# A nanobody against a Paenibacillus DUF2203 protein

The target is a DUF2203 family protein from Paenibacillus, possibly a single domain of it. The site is a partly hydrophobic helical face bordered by a strand and loop.

Target sequence: MNRRFFTPREANELLPFIREDIVRLQKTKREFVEIALKLREMRITHEQASKEPPEDDLFQMEASMEFLQMEAKTLSDSIRLKGAELKDVDHGLVDFPARINGEEVLLCWKQGEERIEFYHGRDDGFRGRRPIPEGLE

Starting nanobody: QVQLVESGGGLVRPGGSLRLSCAASGSIFLISGMGWYRQAPGKQRELVARITNLGSIDYADSVKGRFTISRDNAKNAVYLQMNSLKPEDTAVYYCNAPGAFLPDQQYWGQGTQVTVSS

The two are predicted to dock like this:
């Protein structure tokens, strides 16, 4: 994969597409977790009754989970192909490689923020982020 | 909030035992595999033991027969019983949950120090 470096303007131009991918990914995750928890509950119930779960129900639930994981991979790859780095699905954290003052950094966006206005070093993470200097576009 | 928190580390003499605990918060860990990794100073983090959500267990060769991983789904916890400890077991031990939904969305605890010294 080619590594892309963004200006703040370039990253902000991608943001509407990243938002859409994140929302869809979060919905896919909720569906996956819901089915997985139902499957877990079903197995516990049948184990307590000393009975095997119905094979057709297990197969359908597992197939649905596998399909949702394939959809999630497609969405994750879509973000990566745009050059962004998906950091946290639950909190909607996405980073964009950039250079500020000759240093390689990550422009940082969290779902709910209108624009990309922060950055951090690769090892600093979200908690270490700082405002993007004025005049960078 | 989704979080893994380790406890039970400490200083122990060679031949001693320790039991590590990892408390998980979040229902996603009920459907996930769980494991223990360790990192000694100047070395790369390495797998110690893991257990799938279905109960399959895998150990690193260096700990087989001495360490036992187990999980308690009711308490949302995973444990590492470490017996016959050796100085080479000295490391920071990390609890891990691999990405059940996406492989690159793993969860890590902050680590607990284990020191085996005479």
């Amino acid at each position: 994969m080619n590594r892309r470096f963004f200006t703040p303007r370039e990253a902000n131009e991608l943001l509407p597409f990243i938002r859409e991918d994140i929302v869809r990914l979060q919905k896919t995750k909720r569906e996956f977790v819901e089915i997985a928890l139902k499957l877990r509950e079903m197995r516990i119930t049948h184990e307590q009754a000393s009975k095997e779960p119905p094979e057709d129900d297990l197969f359908q639930m597992e197939a649905s989970m596998e399909f949702l994981q394939m959809e999630a991979k497609t969405l994750s790859d879509s973000i990566r192909l745009k050059g962004a780095e998906l950091k946290d699905v639950d909190h909607g954290l996405v980073d964009f490689p950039a250079r500020i003052n000759g240093e390689e950094v990550l422009l940082c966006w969290k779902q709910g923020e209108e624009r990309i206005e922060f950055y951090h070093g690769r090892d600093d993470g979200f908690r270490g982020r700082r405002p993007i200097p004025e005049g960078l576009e | 909030q989704v979080q893994l928190v380790e406890s039970g580390g400490g200083l122990v003499r060679p031949g001693g035992s320790l039991r590590l605990s990892c408390a998980a918060s979040g229902s996603i860990f009920l459907i996930s595999g769980m494991g223990w990794y360790r990192q000694a100073p100047g070395k790369q983090r390495e797998l110690v033991a893991r257990i799938t959500n279905l109960g399959s267990i895998d150990y690193a060769d260096s700990v087989k027969g001495r360490f036992t991983i187990s999980r308690d789904n009711a308490k949302n916890a995973v444990y590492l019983q470490m017996n016959s400890l050796k100085p080479e077991d000295t490391a920071v031990y990390y609890c891990n949950a691999p990405g059940a939904f996406l492989p690159d969305q793993q969860y890590w605890g902050q680590g607990t120090q284990v020191t085996v010294s005479s």

Residues are numbered sequentially, without an antibody numbering scheme. Every structure and binding outcome here is a computational prediction, not a measurement.

Initially, the binder's CDR3 lays Ala100, Phe101 and Leu102 against the target's helices, while Gln105 touches target Val89. Each mutant is compared with the parent sequence, the best design up to that point.

## CDR3 and the neighboring loops

Leu54→Arg/Gln105→Leu is predicted to be beneficial. Leu105 trades glutamine's contact with target Val89 for packing against Leu86 and Lys87, whose hydrocarbon portions plausibly suit a nonpolar neighbor. In CDR2, Leu54 only grazes target Arg43, and Arg54 finds no stable partner. Both mutations carry forward, their contributions unseparated.

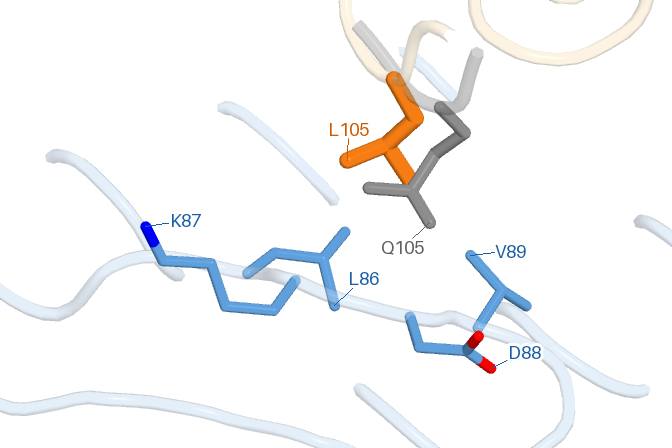
Gln105→Leu beside target Leu86, Lys87, Asp88 and Val89, with the old side chain gray, the new one orange and target residues blue. Each close-up shows one of several predicted models, with close polar atoms joined by dashes; the text counts only contacts that most of the models share.

Ile28→Thr/Gly99→Glu/Ala100→Leu scores above the parent sequence. Glu99 forms a salt bridge with target Lys29, where glycine offered nothing. Leu100 keeps alanine's packing on target Phe32 and backbone hydrogen bond to Gln69, while CDR1 position 28 remains unengaged. Binder Leu30 replaces Phe29 against target Val33. The charge pairing may help, though it is not isolated, and all three mutations are kept.

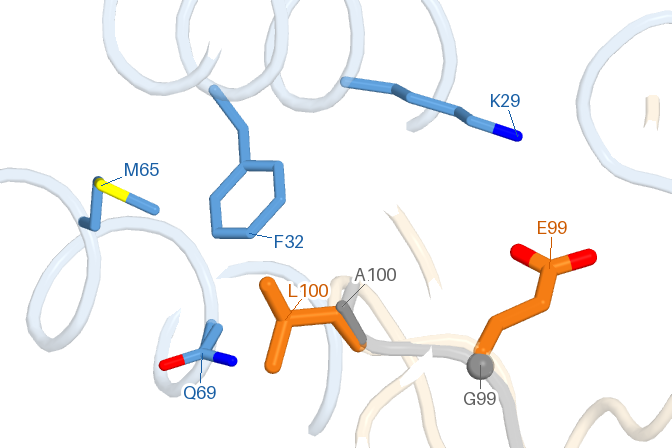
Ala100→Leu and Gly99→Glu with target Lys29, Phe32, Met65 and Gln69.

Leu30→Phe/Leu100→Gly is predicted to be strongly deleterious. Phe30 touches target Val33 as leucine did. Gly100 preserves the backbone bond to target Gln69 but has no side chain to cover Phe32. Lost packing and a more flexible loop could both contribute.

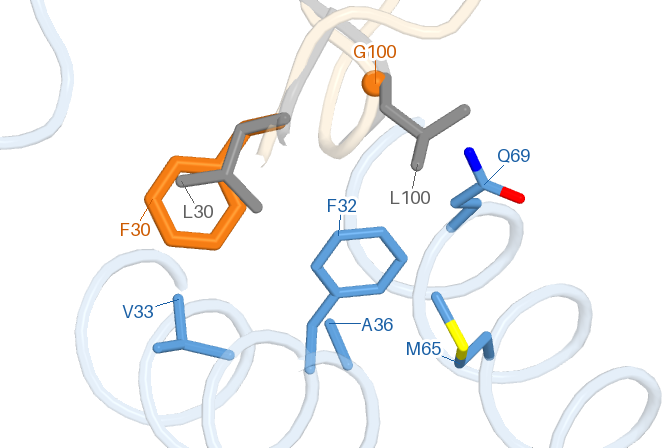
Leu100→Gly and Leu30→Phe with target Phe32, Val33, Ala36, Met65 and Gln69.

Phe101→Ser/Leu105→Tyr is far less likely to bind, by the model, and yields no reliable pose. In the parent sequence, Phe101 nestles among target Leu25, Thr28, Lys29, Phe32 and Ala72. Small, polar serine probably cannot fill that space, although replacing Leu105 on the target strand may also matter.

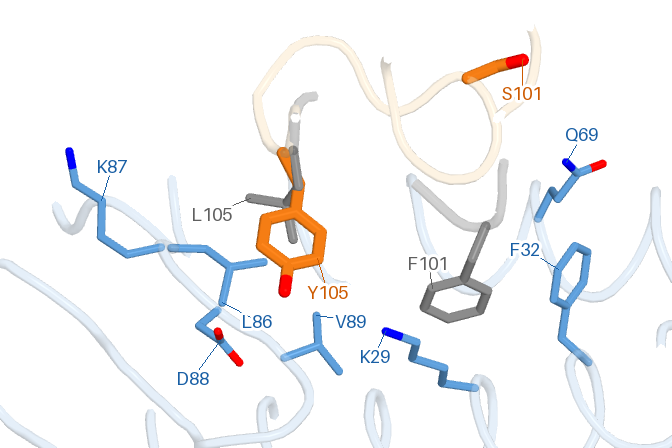
Phe101→Ser and Leu105→Tyr, laid onto the earlier pose, near target Lys29, Phe32, Gln69 and Leu86 through Val89.

Ile57→Thr/Leu105→Phe is predicted to be neutral. CDR2 position 57 has no lasting contact either way. Phe105 retains target Leu86 and Lys87 and adds Val89, so a ring can fit here. Binder Glu99 loses its salt bridge, while Asp104 escapes the like charge of target Asp77. These changes may cancel, and the parent sequence stands.

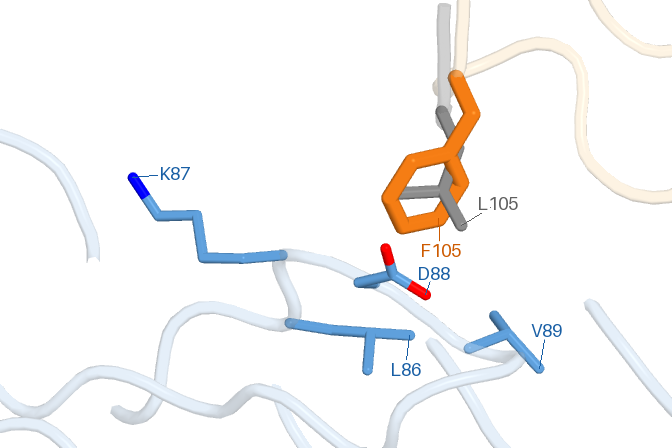
Leu105→Phe beside target Leu86, Lys87, Asp88 and Val89.

Glu99→Arg/Leu100→Lys/Leu105→Thr is predicted to destabilize the complex greatly. Arg99 puts a positive charge beside target Lys29, replacing attraction with likely repulsion. Lys100 keeps leucine's contacts, but the shorter Thr105 lets go of the target strand, and binder Leu30 leaves target Val33.

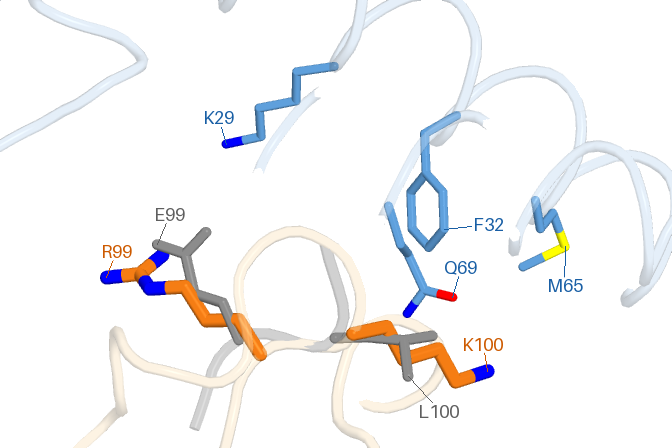
Leu100→Lys and Glu99→Arg with target Lys29, Phe32, Met65 and Gln69.

## The helical face

Phe29→Ile/Leu102→Tyr scores far below the parent sequence, and the model cannot place it with confidence. Binder Phe29 normally covers target Ala36, Leu37 and Arg40, while Leu102 lies against Ala72 and Ser76. Isoleucine may reach too little of the first patch, or tyrosine may crowd the second.

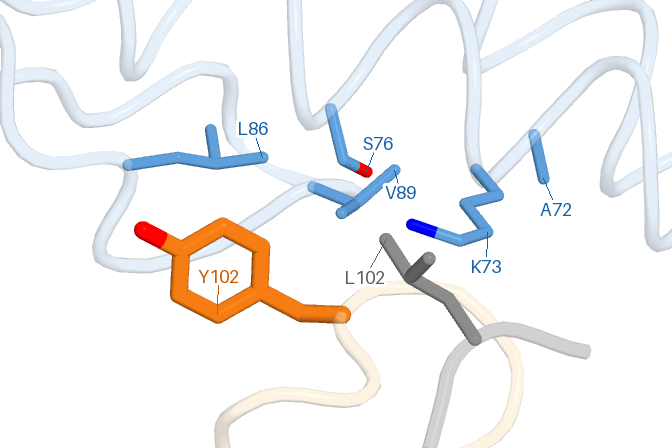
Leu102→Tyr near target Ala72, Lys73, Ser76, Leu86 and Val89.

Phe29→Leu/Phe101→Trp/Asp104→Gly is predicted to bind much more weakly. Binder Leu29 keeps only target Leu37 from phenylalanine's patch. The larger Trp101 gains target Val89 and loses Thr28, and binder Leu105 slips off target Lys87. Gly104 removes a salt bridge to target Lys73, along with the unfavorable proximity to Asp77. Several losses could therefore share responsibility.

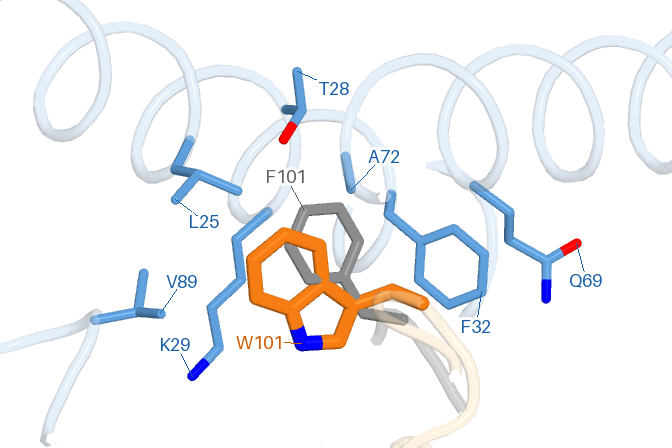
Phe101→Trp among target Leu25, Thr28, Lys29, Phe32, Gln69, Ala72 and Val89.

Phe101→Ile/Pro103→Asn is predicted to stabilize the complex, and the pose shifts. Ile101 keeps target Lys29, Phe32 and Ala72, exchanging Leu25 and Thr28 for Leu68 and Gln69. Position 103 makes no persistent contact before or after, though removing proline may free the loop. Binder Phe29 leaves its patch, while Thr28 reaches target Val33, Leu30 reaches Arg40 and framework Gln1 reaches His91. The compact, branched isoleucine may permit this reseating. Both mutations enter the parent sequence.

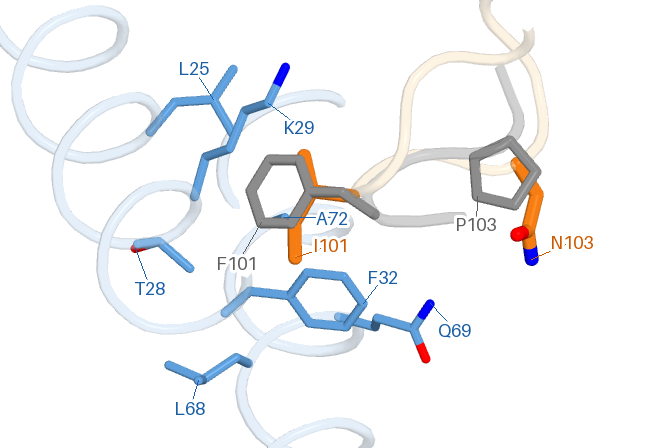
Phe101→Ile and Pro103→Asn with target Leu25, Thr28, Lys29, Phe32, Leu68, Gln69 and Ala72.

## The strand edge and the center of CDR3

Leu30→Phe/Leu105→Pro is predicted to be severely deleterious, with no dependable pose. In the parent sequence, Leu30 rests on target Arg40 and Leu105 on Lys87. Proline could distort CDR3, or the bulkier Phe30 could fit poorly.

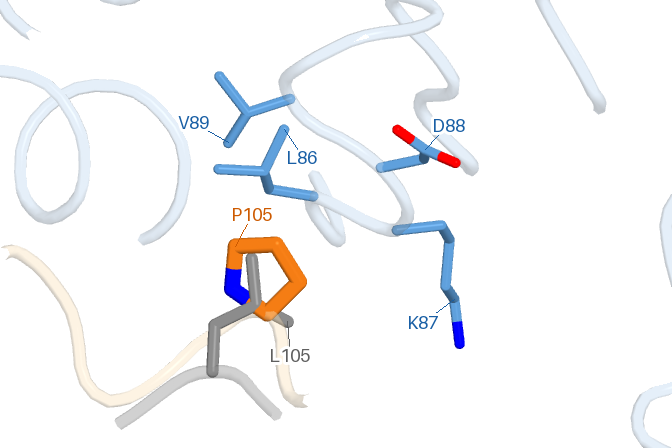
Leu105→Pro beside target Leu86, Lys87, Asp88 and Val89.

Ile101→His/Leu105→Thr is much less likely to bind, by the model, which again settles on no clear pose. Histidine brings polar atoms to the hydrophobic seat around target Phe32 and Leu68, and threonine offers less hydrocarbon to Lys87. Either could undermine the interface.

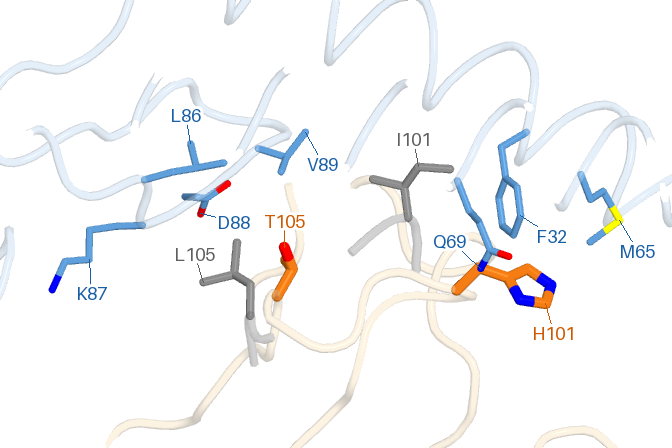
Ile101→His and Leu105→Thr, laid onto the earlier pose, near target Phe32, Met65, Gln69 and Leu86 through Val89.

Glu99→Ala/Leu100→Ala scores well below the parent sequence, a large drop. Ala99 loses the salt bridge to target Lys29 and the packing on Lys29 and Val89. Ala100 packs against target Phe32 and hydrogen-bonds to Gln69 through its backbone, whereas Leu100 only brushed them, so losing glutamate seems the likelier cause. The pose shifts, returning binder Phe29 to its earlier patch and breaking the contacts of Gln1, Thr28 and Leu30.

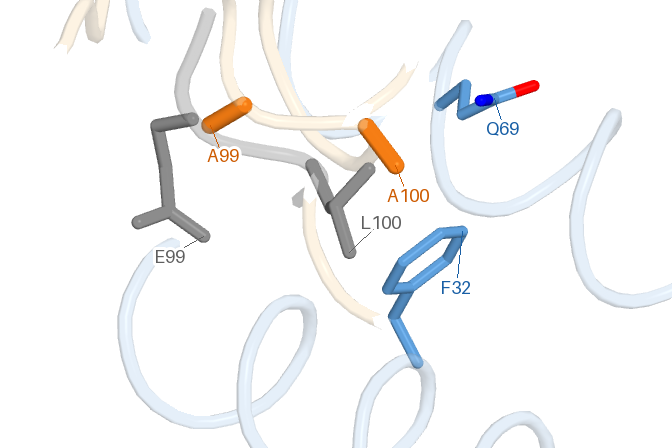
Leu100→Ala and Glu99→Ala with target Phe32 and Gln69, the old binder laid onto the new pose.

Glu99→Gly/Ile101→Phe/Gln106→Asn is predicted to bind far more weakly. Gly99 gives up glutamate's contacts, and Phe101 returns to target Leu25 and Thr28 at the expense of Leu68 and Gln69. Position 106 stays unengaged. The pose again moves, detaching binder Gln1, Thr28 and Leu30, which suggests that positions 99 and 101 help set their placement.

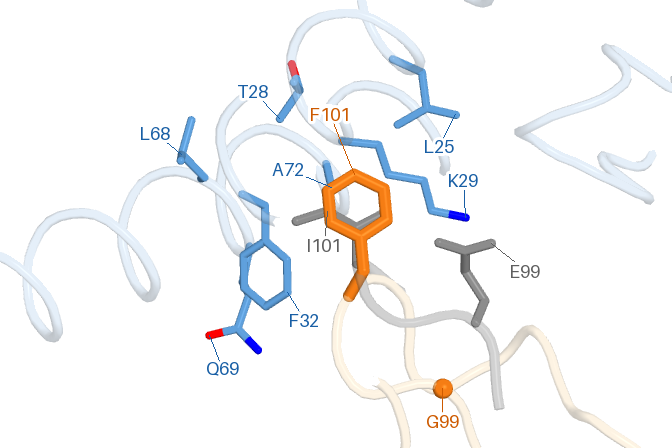
Ile101→Phe and Glu99→Gly with target Leu25, Thr28, Lys29, Phe32, Leu68, Gln69 and Ala72.

## Both flanks of the site

Ile31→Phe/Tyr107→Arg is predicted to destabilize the complex substantially. In CDR1, Ile31 spans target Val33, Ala36, Leu37 and Arg40, but Phe31 holds only Ala36 and Leu37. Tyr107 packs on target Asp88 and hydrogen-bonds to the Val89 backbone. Arg107 does neither and approaches the like-charged Lys29. Poorer fit and repulsion may both count.

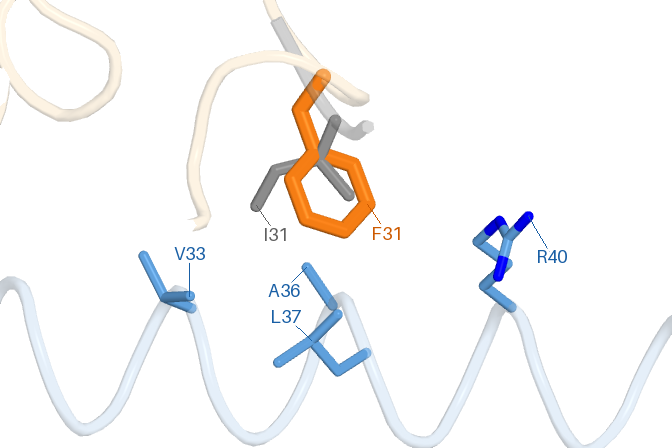
Ile31→Phe against target Val33, Ala36, Leu37 and Arg40.

Ile101→Leu/Leu105→Phe scores below the parent sequence. Leu101 keeps most of isoleucine's partners but misses target Leu68, while Phe105 adds Leu86 and Val89 to Lys87. The pose shifts, again favoring binder Phe29 over Gln1, Thr28 and Leu30. Because Phe105 was tolerated earlier, the branching at position 101 may matter, although that comparison involved a different pose.

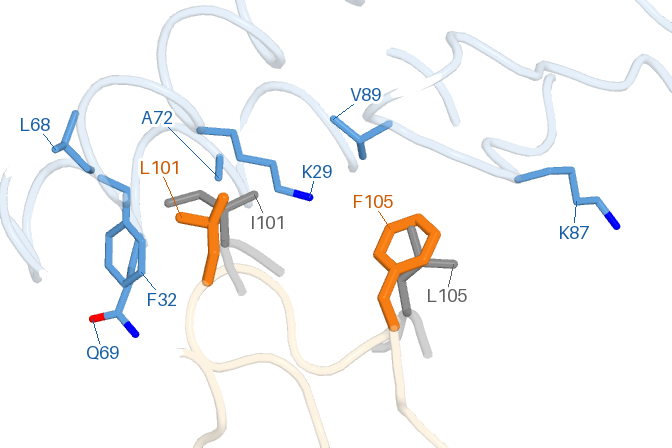
Ile101→Leu and Leu105→Phe with target Lys29, Phe32, Leu68, Gln69, Ala72, Lys87 and Val89.

## What the target asks of a binder

The best design carries Ile28→Thr, Leu54→Arg, Gly99→Glu, Ala100→Leu, Phe101→Ile, Pro103→Asn and Gln105→Leu. It scores far above the starting nanobody, with a confidently predicted interface.

Final nanobody: QVQLVESGGGLVRPGGSLRLSCAASGSTFLISGMGWYRQAPGKQRELVARITNRGSIDYADSVKGRFTISRDNAKNAVYLQMNSLKPEDTAVYYCNAPELILNDLQYWGQGTQVTVSS

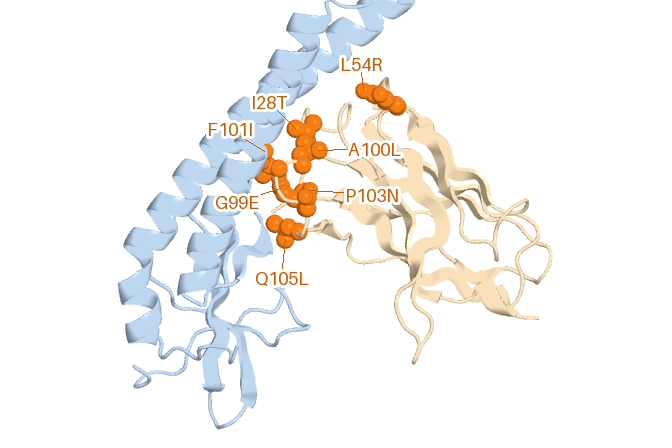
The final complex, with the target pale blue, the binder pale orange and side chains that differ from the start as orange spheres.

Since every mutant combines mutations, individual preferences remain inferences. In CDR3, the predictions favor glutamate at 99 opposite target Lys29, a branched hydrophobic isoleucine at 101 beside Phe32 and Leu68, and leucine at 102 against Ala72 and Ser76. Along the target strand, they favor leucine at 105, with phenylalanine tolerated in one setting, and tyrosine at 107 to pack on Asp88 and bond to the Val89 backbone.

In CDR1, they favor Thr28, Leu30 and Ile31 covering the target helix from Val33 to Arg40. Framework Gln1 and Val2 also meet target His91, and Gln110 meets Arg127. Binder Arg54 touches the like-charged target Arg43, so its own value is uncertain.

The predictions argue against positive charge near target Lys29, stripping the side chain from binder position 99, polar residues at 101, threonine or proline at 105, and phenylalanine at 30 or 31.